# Substitutions in a nanobody directed at an Agrobacterium ArsR/SmtB regulator

An arginine stands on one helix of the target, a turn away from an aspartate and next to a leucine, so that both kinds of charge and a hydrophobic side chain lie close together. The protein is an Agrobacterium transcription factor of the ArsR/SmtB family of metalloregulators, and the binder is a nanobody (VHH). Every structure described here, and every gain, loss or absence of effect, is a computational estimate rather than a measurement.

Target sequence: MLKPVDLMAAMANEHRLDILRLLLQQEINVSDLANRIGLSHSALSQHLAKLRAFNLVQTRRDAQTVYYSSRHHAARMLIDCLDAIENEPSHPIERSKLDHEVNEYALL

Starting nanobody: QVQLVESGGGLVQVGGSLRLSCVVSGSISDIYLIGWYRQAPGKRREMVADINPNGNAFYAGSVKGRFTISRDNAKKTSYLQMNNVKPEDTGVYYCRLLNGRSYWGQGTQVTVSS

Predicted complex (target, then binder):
């Protein structure tokens, strides 16, 4: 079982979050993934290695092509939670409450 | 706050064409990967197409050759040109923006009728 801190550490990077967002939706070969994410193959490989180390992604080989995908339940749940937080409507609450919420979401 | 607003959905006959638009508004520093997903009744949301800042487009196999995605960076808009539509193209079409964060539009209905 993956410890929560290891899951969080593996996902603590904007590229790895976007990689997971794509791979949770579909299987993608490495070349296409690099192009879509806008990374060199070497940079993508480093990110994929971190995700593989925590079993957040899996591979399938079809001849000379390596495909990546993700079916990791906890990663999907955390991604959904992060996306829900980011799309939360603004809160027309008292100014003091808004200041506390800003501290929770990082600076705007 | 970032908003994605889809438009252009509606009823279209089999073999016909339809053009969807997605306008990104709000304070956003980076419009990186923008794309279209669709969801038919009773099915999971699936990727249709996306396009990166350099104009490289990627398509689901089921729409390749029939659909064309494009983007206008100055207008912060993505377009999905749907040609030779089929009944299986029926569904709610969602715009999605990825830039380390994920934003979704509210969707626009496309219905293909015989």
């Amino acid at each position: 079982m993956l410890k929560p801190v290891d899951l969080m550490a593996a996902m603590a990077n904007e590229h790895r979050l976007d990689i997971l967002r794509l791979l949770l939706q579909q299987e993608i070969n490495v070349s296409d993934l690099a192009n879509r994410i806008g990374l060199s193959h070497s940079a993508l490989s480093q990110h994929l290695a971190k995700l593989r180390a925590f079993n957040l992604v899996q591979t399938r080989r079809d001849a000379q092509t390596v495909y990546y995908s993700s079916r990791h339940h906890a990663a999907r749940m955390l991604i959904d939670c992060l996306d829900a937080i980011e799309n939360e409507p603004s809160h027309p609450i008292e100014r003091s409450k808004l200041d506390h919420e800003v501290n929770e979401y990082a600076l705007l | 706050q970032v908003q994605l607003v889809e438009s252009g959905g509606g009823l279209v006959q089999v073999g016909g064409s339809l053009r969807l638009s997605c306008v990104v508004s709000g304070s956003i520093s980076d419009i990186y990967l923008i794309g279209w997903y669709r969801q038919a009744p009773g099915k999971r949301r699936e990727m249709v197409a996306d396009i990166n800042p350099n104009g490289n487009a990627f398509y689901a196999g089921s729409v390749k050759g029939r659909f064309t995605i494009s983007r206008d960076n100055a207008k912060k808009t993505s377009y999905l040109q749907m040609n030779n539509v089929k009944p299986e193209d029926t569904g709610v079409y969602y715009c999605r923006l990825l830039n380390g964060r994920s934003y979704w539009g509210q969707g626009t209905q496309v219905t293909v009728s015989s």

Residues are numbered sequentially along each chain, not by antibody convention. In the starting model, the nanobody's CDR3 lies against target Asp18, Arg21, Leu22, Glu86 and Asn87. CDR2 meets target Asp32, Asn35 and Arg36, while CDR1 reaches target Leu22, Ile37 and Gly38. Each variant is made from, and compared with, the best design so far, termed the incumbent. Substituted positions always belong to the binder.

## Tyr32Arg

Tyr32Arg is likely to benefit binding relative to the starting design. In CDR1, the tyrosine rests against target Ile37 and hydrogen-bonds to the backbone of Ile37 and Gly38. Arginine exchanges these contacts for a salt bridge with target Glu14. Elsewhere, binder Leu33 gains contact with target Arg36, and binder Asn56 loses its hydrogen bond to target Asn35. The long, cationic side chain plausibly succeeds by reaching a carboxylate that tyrosine leaves unused. This variant becomes the incumbent.

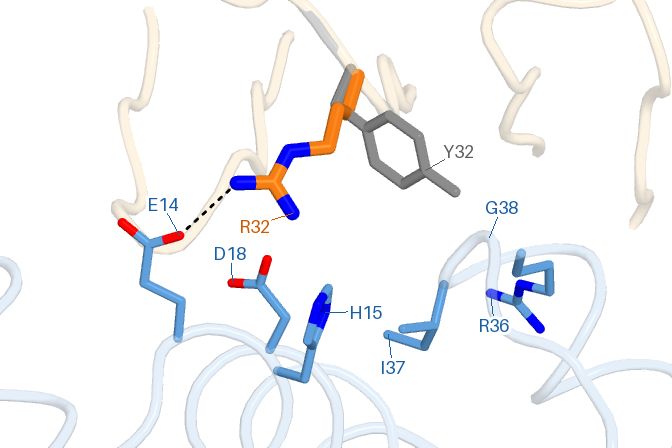
Tyr32Arg, with the old side chain in gray, the new one in orange and target residues, including Glu14, Ile37 and Gly38, in blue. Only one of the repeated predictions is pictured each time, with dashes for its possible hydrogen bonds; a bond that most other predictions lack is treated as absent in the text.

## Ser102Tyr

Ser102Tyr merits attention because it is predicted to impair binding severely. The CDR3 serine sits against target Arg21, and its backbone hydrogen-bonds to target Glu86 and Asn87. With tyrosine, no reliable pose emerges, so there are no new contacts to interpret. A phenolic ring may be too large where the main chain runs so close to the target.

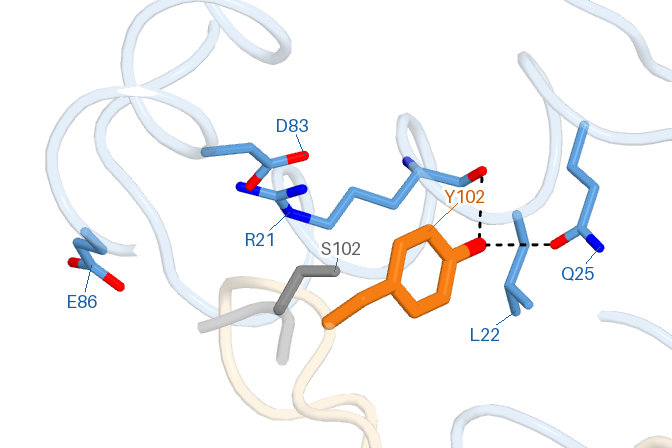
Ser102Tyr near target Arg21, Asp83 and Glu86.

## Asn99Phe

The Asn99Phe variant is modelled as a far worse binder than the incumbent. Asn99, also in CDR3, only grazes target Glu14 and Asp18, yet phenylalanine leaves the complex without a trustworthy arrangement. Such light contacts do not explain the loss. The ring may be ill suited to these acidic neighbors, or the asparagine may help shape the loop.

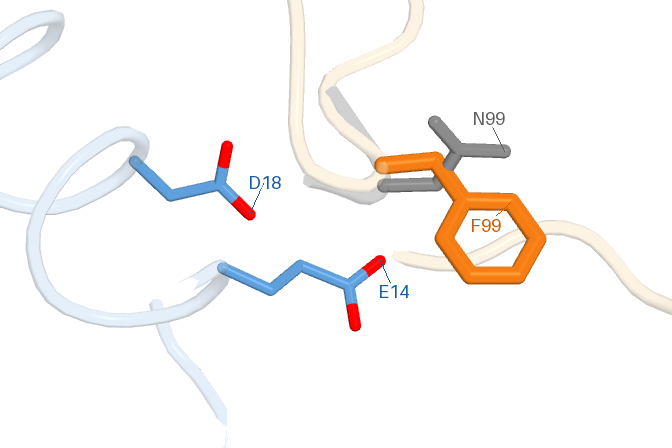
Asn99Phe beside target Glu14 and Asp18.

## Ile31Arg

Ile31Arg yields a binder expected to grip the target much less firmly than the incumbent does. The CDR1 isoleucine makes no persistent contact with the target, whereas arginine lies against target His15 and hydrogen-bonds to it. However, the salt bridge between binder Arg32 and target Glu14 disappears. The added contact seems to come at the expense of a more valuable one next door.

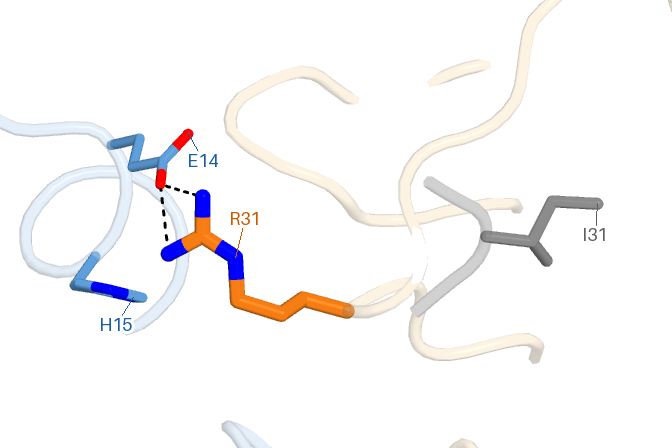
Ile31Arg near target Glu14 and His15, with the old binder superimposed on the new pose.

## Ile28Thr + Phe58Tyr

Ile28Thr + Phe58Tyr is likely to be beneficial for binding relative to the incumbent. Neither isoleucine nor threonine at CDR1 position 28 touches the target consistently. In CDR2, Tyr58 lies against target Asp32 and Arg36, as the phenylalanine does. The only new feature, binder Asp30 approaching the like-charged target Glu14, would ordinarily be unfavorable, so the contacts do not account for the gain. A hydroxyl may suit the charged surroundings of position 58, and threonine may suit a position off the interface, but neither can be credited separately. Both are carried forward in the new incumbent.

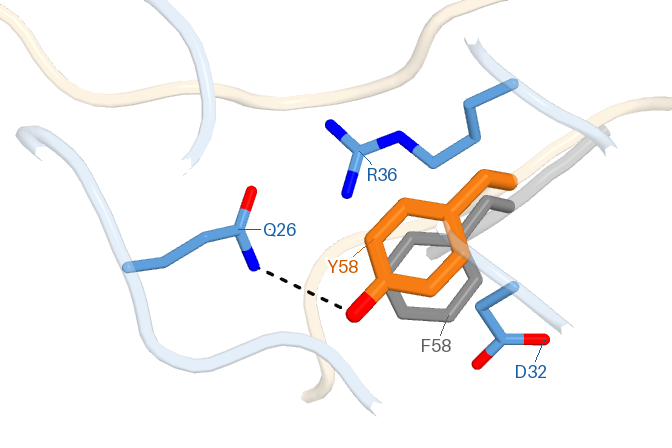
Phe58Tyr with target Gln26, Asp32 and Arg36.

## Tyr58Met + Arg101Lys

Tyr58Met + Arg101Lys is of interest because it sharply reduces predicted binding. Methionine keeps the contacts with target Asp32 and Arg36 and adds target Ile28, while lysine in CDR3 rests on target Glu86 as arginine does. Binder Met47 also meets target Gln26. Farther away, binder Arg32 loses its salt bridge to target Glu14, and binder Trp104 no longer packs against target Asn87. Local contacts thus survive while distant ones fail, and this variant alone cannot show which substitution is responsible.

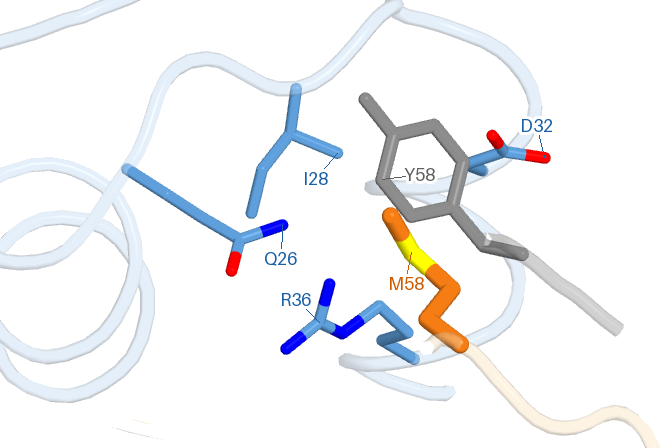
Tyr58Met among target Gln26, Ile28, Asp32 and Arg36.

## Leu98Arg + Ser102Arg

The Leu98Arg + Ser102Arg variant is computed to be a much poorer binder than the incumbent. In the incumbent's CDR3, Leu98 makes a hydrophobic contact with target Leu22, and Ser102 adjoins target Arg21. The double substitution gives no dependable pose. Although the site offers several carboxylates, these long cations could crowd the loop or be repelled by target Arg21.

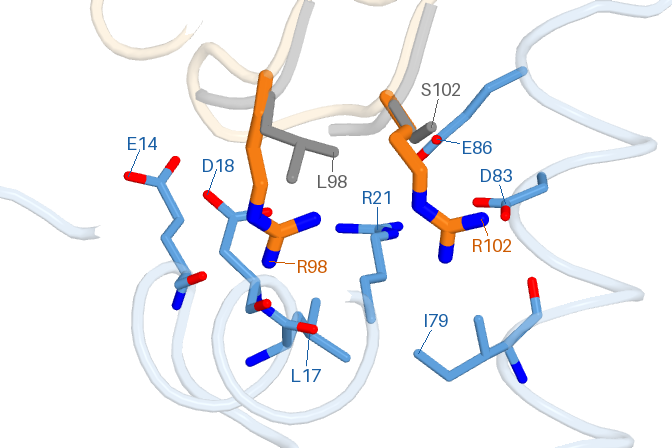
Leu98Arg + Ser102Arg near target Asp18, Arg21, Asp83 and Glu86, with the variant placed on the earlier design's pose.

## Gly100Val + Ser102Asn

Gly100Val + Ser102Asn gives a binder predicted to hold the target far less firmly than the incumbent. The backbone of Gly100 hydrogen-bonds to target Asp18 and Arg21, complementing the bonds from Ser102 to target Glu86 and Asn87. In the variant these are gone and the pose shifts: Val100 lies against target Asn87, Asn102 merely brushes target Asp80, and binder Arg32 forms a salt bridge with target Asp18. New side-chain contacts apparently cannot replace the main-chain bonding of CDR3, whichever substitution disrupts it.

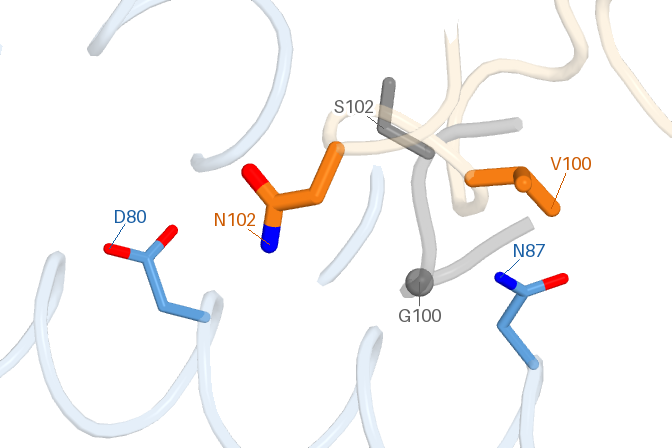
Gly100Val + Ser102Asn with target Asp80 and Asn87, the old binder overlaid on the new pose.

## Arg32Tyr + Ser102Thr

Arg32Tyr + Ser102Thr is likely to be strongly detrimental to binding relative to the incumbent. The restored tyrosine returns to target Ile37, giving up the salt bridge with target Glu14. Thr102 hydrogen-bonds to target Arg21 and Asp83 in a shifted pose, without the serine's backbone bonds to target Glu86 and Asn87. Since the reversion undoes an earlier gain, the share due to threonine is uncertain, although its extra methyl group may be enough to displace the loop.

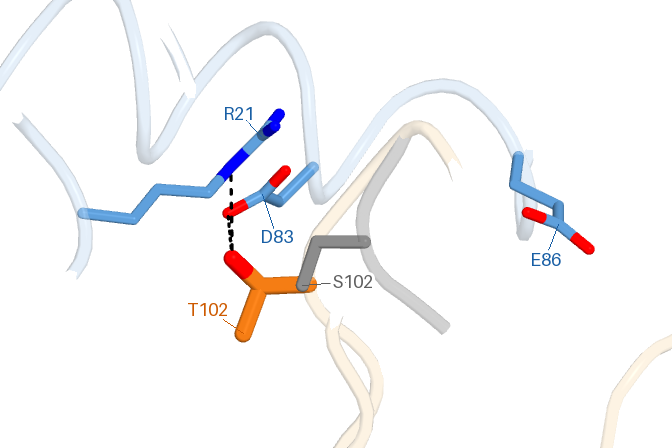
Ser102Thr with target Arg21, Asp83 and Glu86.

## Arg101Lys

Arg101Lys deserves a look because, on its own, it leaves predicted binding about where it is. Both side chains lie against target Glu86, and no other contact changes. Either long, basic residue appears adequate here. By inference, the loss with Tyr58Met + Arg101Lys stems mainly from the methionine, though an effect of the combination is not excluded. The incumbent keeps Arg101.

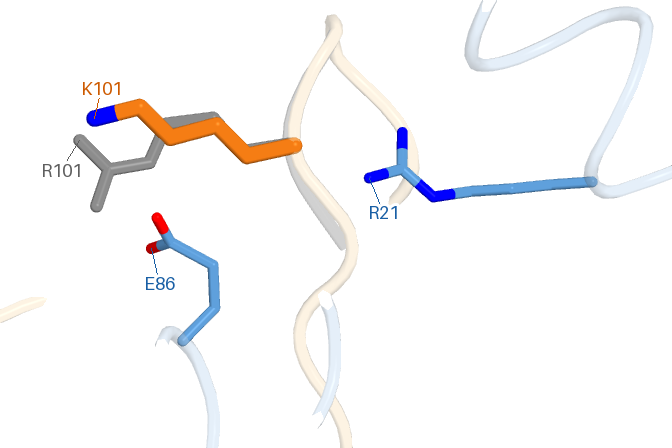
Arg101Lys beside target Arg21 and Glu86.

## Gly100Phe

The Gly100Phe variant is predicted to be a worse binder than the incumbent. Phenylalanine preserves the backbone hydrogen bonds to target Asp18 and Arg21, so these do not strictly require glycine, and its ring settles against target Glu14 and His15. Binder Arg32, however, trades its Glu14 salt bridge for a hydrogen bond to the backbone of target Ile37, and binder Ser102 loses its bond to target Asn87. The ring may compete with Arg32 for the space around Glu14.

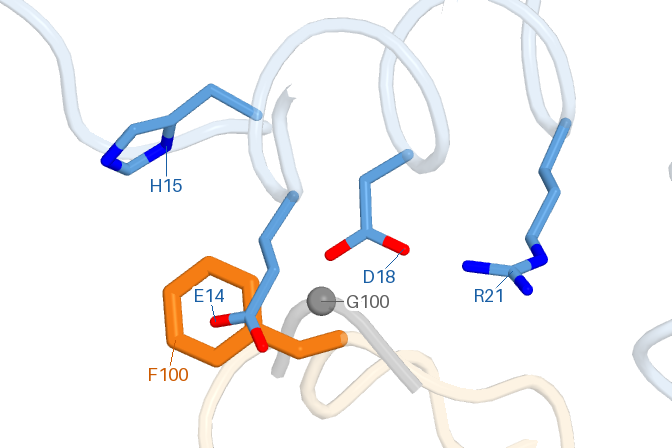
Gly100Phe with target Glu14, His15, Asp18 and Arg21.

## Leu33Phe + Tyr58Trp

Leu33Phe + Tyr58Trp produces a binder whose modelled grip is far weaker than the incumbent's. In CDR1, Leu33 touches both target Leu22 and Arg36, whereas phenylalanine retains only Leu22. Trp58 stays on target Arg36 but exchanges target Asp32 for Gln26, and binder Leu98 gains contact with target Asp18. Both substitutions enlarge residues that flank Arg36, and either or both may spoil the fit around it.

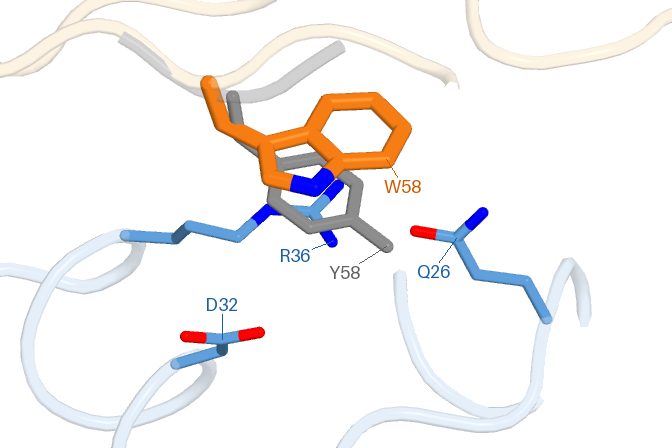
Tyr58Trp near target Gln26, Asp32 and Arg36.

## Arg96Ala

Arg96Ala is likely to be highly detrimental to binding relative to the incumbent. This CDR3 arginine might look like a liability because it lies against the like-charged target Arg21, but it also forms a salt bridge with target Asp83. Alanine makes no lasting contact, and the pose shifts. Binder Ser102 loses its backbone bond to target Glu86, binder Leu33 leaves target Arg36, and binder Arg32 pairs with target Asp18. Arginines can pack together when a carboxylate offsets their charge, and here the packing and salt bridge seem to outweigh any repulsion.

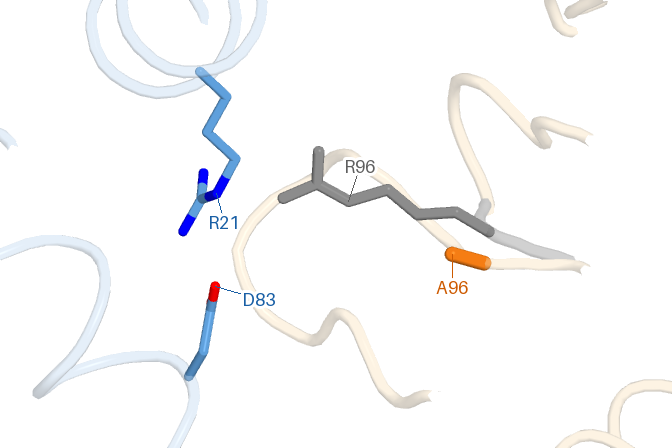
Arg96Ala with target Arg21 and Asp83.

## Asp50Gln + Ser102Gln

Asp50Gln + Ser102Gln is notable for lowering predicted binding. In CDR2, the salt bridge from Asp50 to target Arg36 gives way to neutral hydrogen bonds with the same residue. Gln102 contacts target Arg21 and hydrogen-bonds to target Asp83, but lacks the serine's backbone bonds. Binder Arg96 loses its salt bridge to Asp83, and binder Leu33 parts from target Leu22. Binder Arg32 gains bonds to target His15 and Asp18, apparently without making up the difference. Either glutamine could contribute, one by removing a charge and the other by taking Arg96's partner.

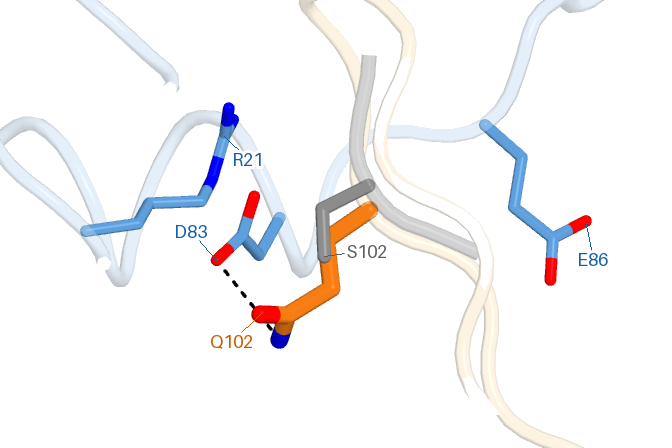
Ser102Gln among target Arg21, Asp83 and Glu86.

## Arg32Lys

The Arg32Lys variant is expected to be a worse binder than the incumbent. Lysine keeps the positive charge but makes no stable contact with the target, so the salt bridge to target Glu14 is lost. Charge alone therefore seems insufficient. Arginine's longer reach and broad guanidinium group probably matter here, in contrast to position 101.

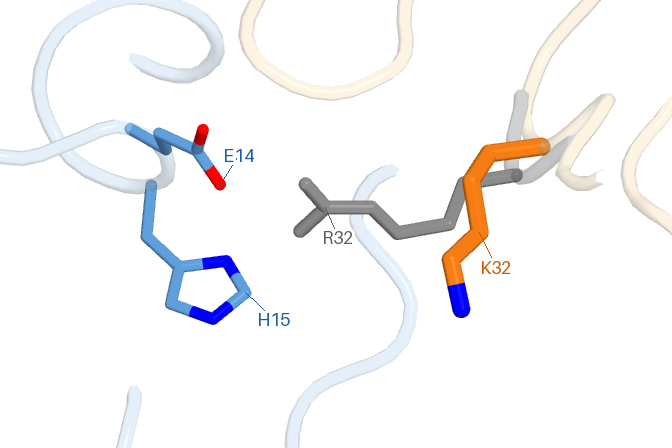
Arg32Lys near target Glu14 and His15.

## Asn99His

Asn99His yields a binder predicted to grip the target much less firmly than the incumbent. Asparagine lightly touches target Glu14 and Asp18, and histidine only Asp18. The larger changes lie elsewhere: binder Arg96 loses its salt bridge to target Asp83, and binder Ser102 comes away from target Arg21. Binder Tyr37 gains a hydrogen bond to target Gln25, and binder Leu98 meets target Asp18. Since a polar ring also fares badly, position 99 may matter more for the shape of CDR3 than for direct contact.

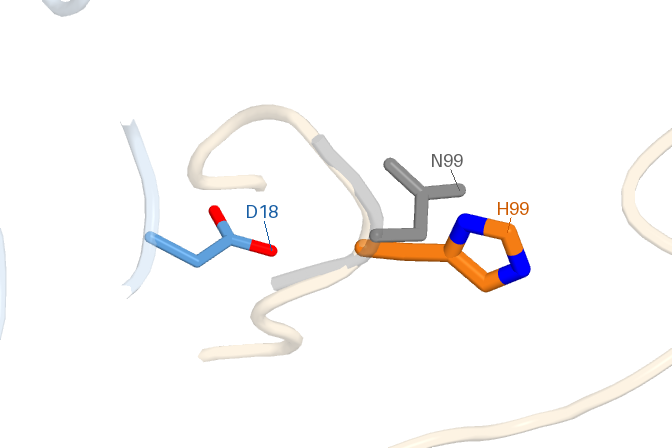
Asn99His beside target Asp18.

## Leu98Phe + Asn99Tyr

Leu98Phe + Asn99Tyr is likely to be very detrimental to binding relative to the incumbent. Aromatic rings replace the leucine that contacts target Leu22 and the asparagine at the edge of target Glu14 and Asp18, and no credible pose results. This agrees with the other rings tried at position 99, so it says little about Phe98 itself.

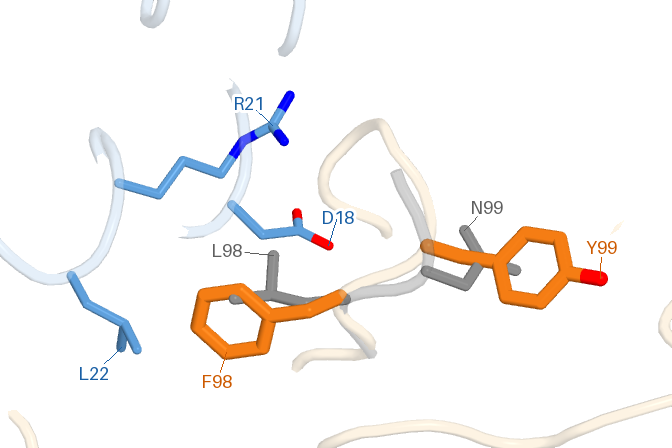
Leu98Phe + Asn99Tyr near target Asp18, Arg21 and Leu22.

## The final design

The best design overall is Ile28Thr + Tyr32Arg + Phe58Tyr. It is predicted to bind far better than the starting nanobody, and its interface is modelled with confidence.

Final sequence: QVQLVESGGGLVQVGGSLRLSCVVSGSTSDIRLIGWYRQAPGKRREMVADINPNGNAYYAGSVKGRFTISRDNAKKTSYLQMNNVKPEDTGVYYCRLLNGRSYWGQGTQVTVSS

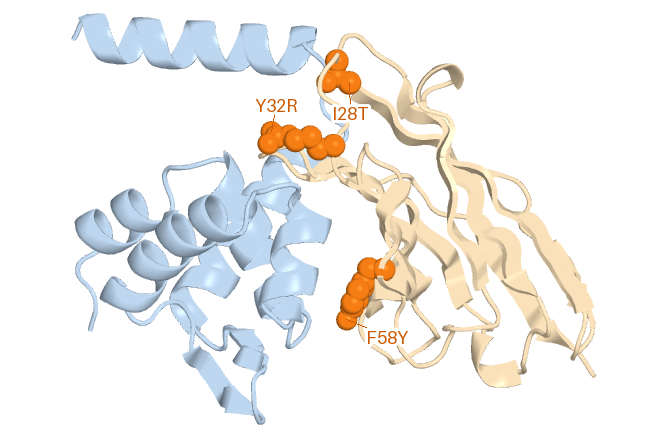
The final complex, with the target in pale blue, the binder in pale orange and side chains that differ from the start as orange spheres.

## What the target asks of a binder

In CDR1, the predictions favor arginine at position 32, where it reaches target Glu14 as neither tyrosine nor lysine does. Around target Arg36, they favor keeping the acidic Asp50, the aliphatic Leu33 and Tyr58, the last adopted together with Thr28. The evidence for these preferences comes only from paired substitutions.

In CDR3, they favor Arg96 against target Arg21 and Asp83, Leu98 against target Leu22, and the small Gly100 and Ser102, whose backbones bond to target Asp18, Arg21, Glu86 and Asn87. Asn99 is best retained despite its slight contacts, while position 101 accepts arginine or lysine.

The changes to avoid are rings at positions 99 and 100, arginine at 31 and removal of the Arg96 side chain. Enlarging Ser102 also looks unfavorable, although only tyrosine is tested alone. Throughout, the predictions favor preserving the Glu14 salt bridge and the close fit of CDR3 over adding contacts that disturb them.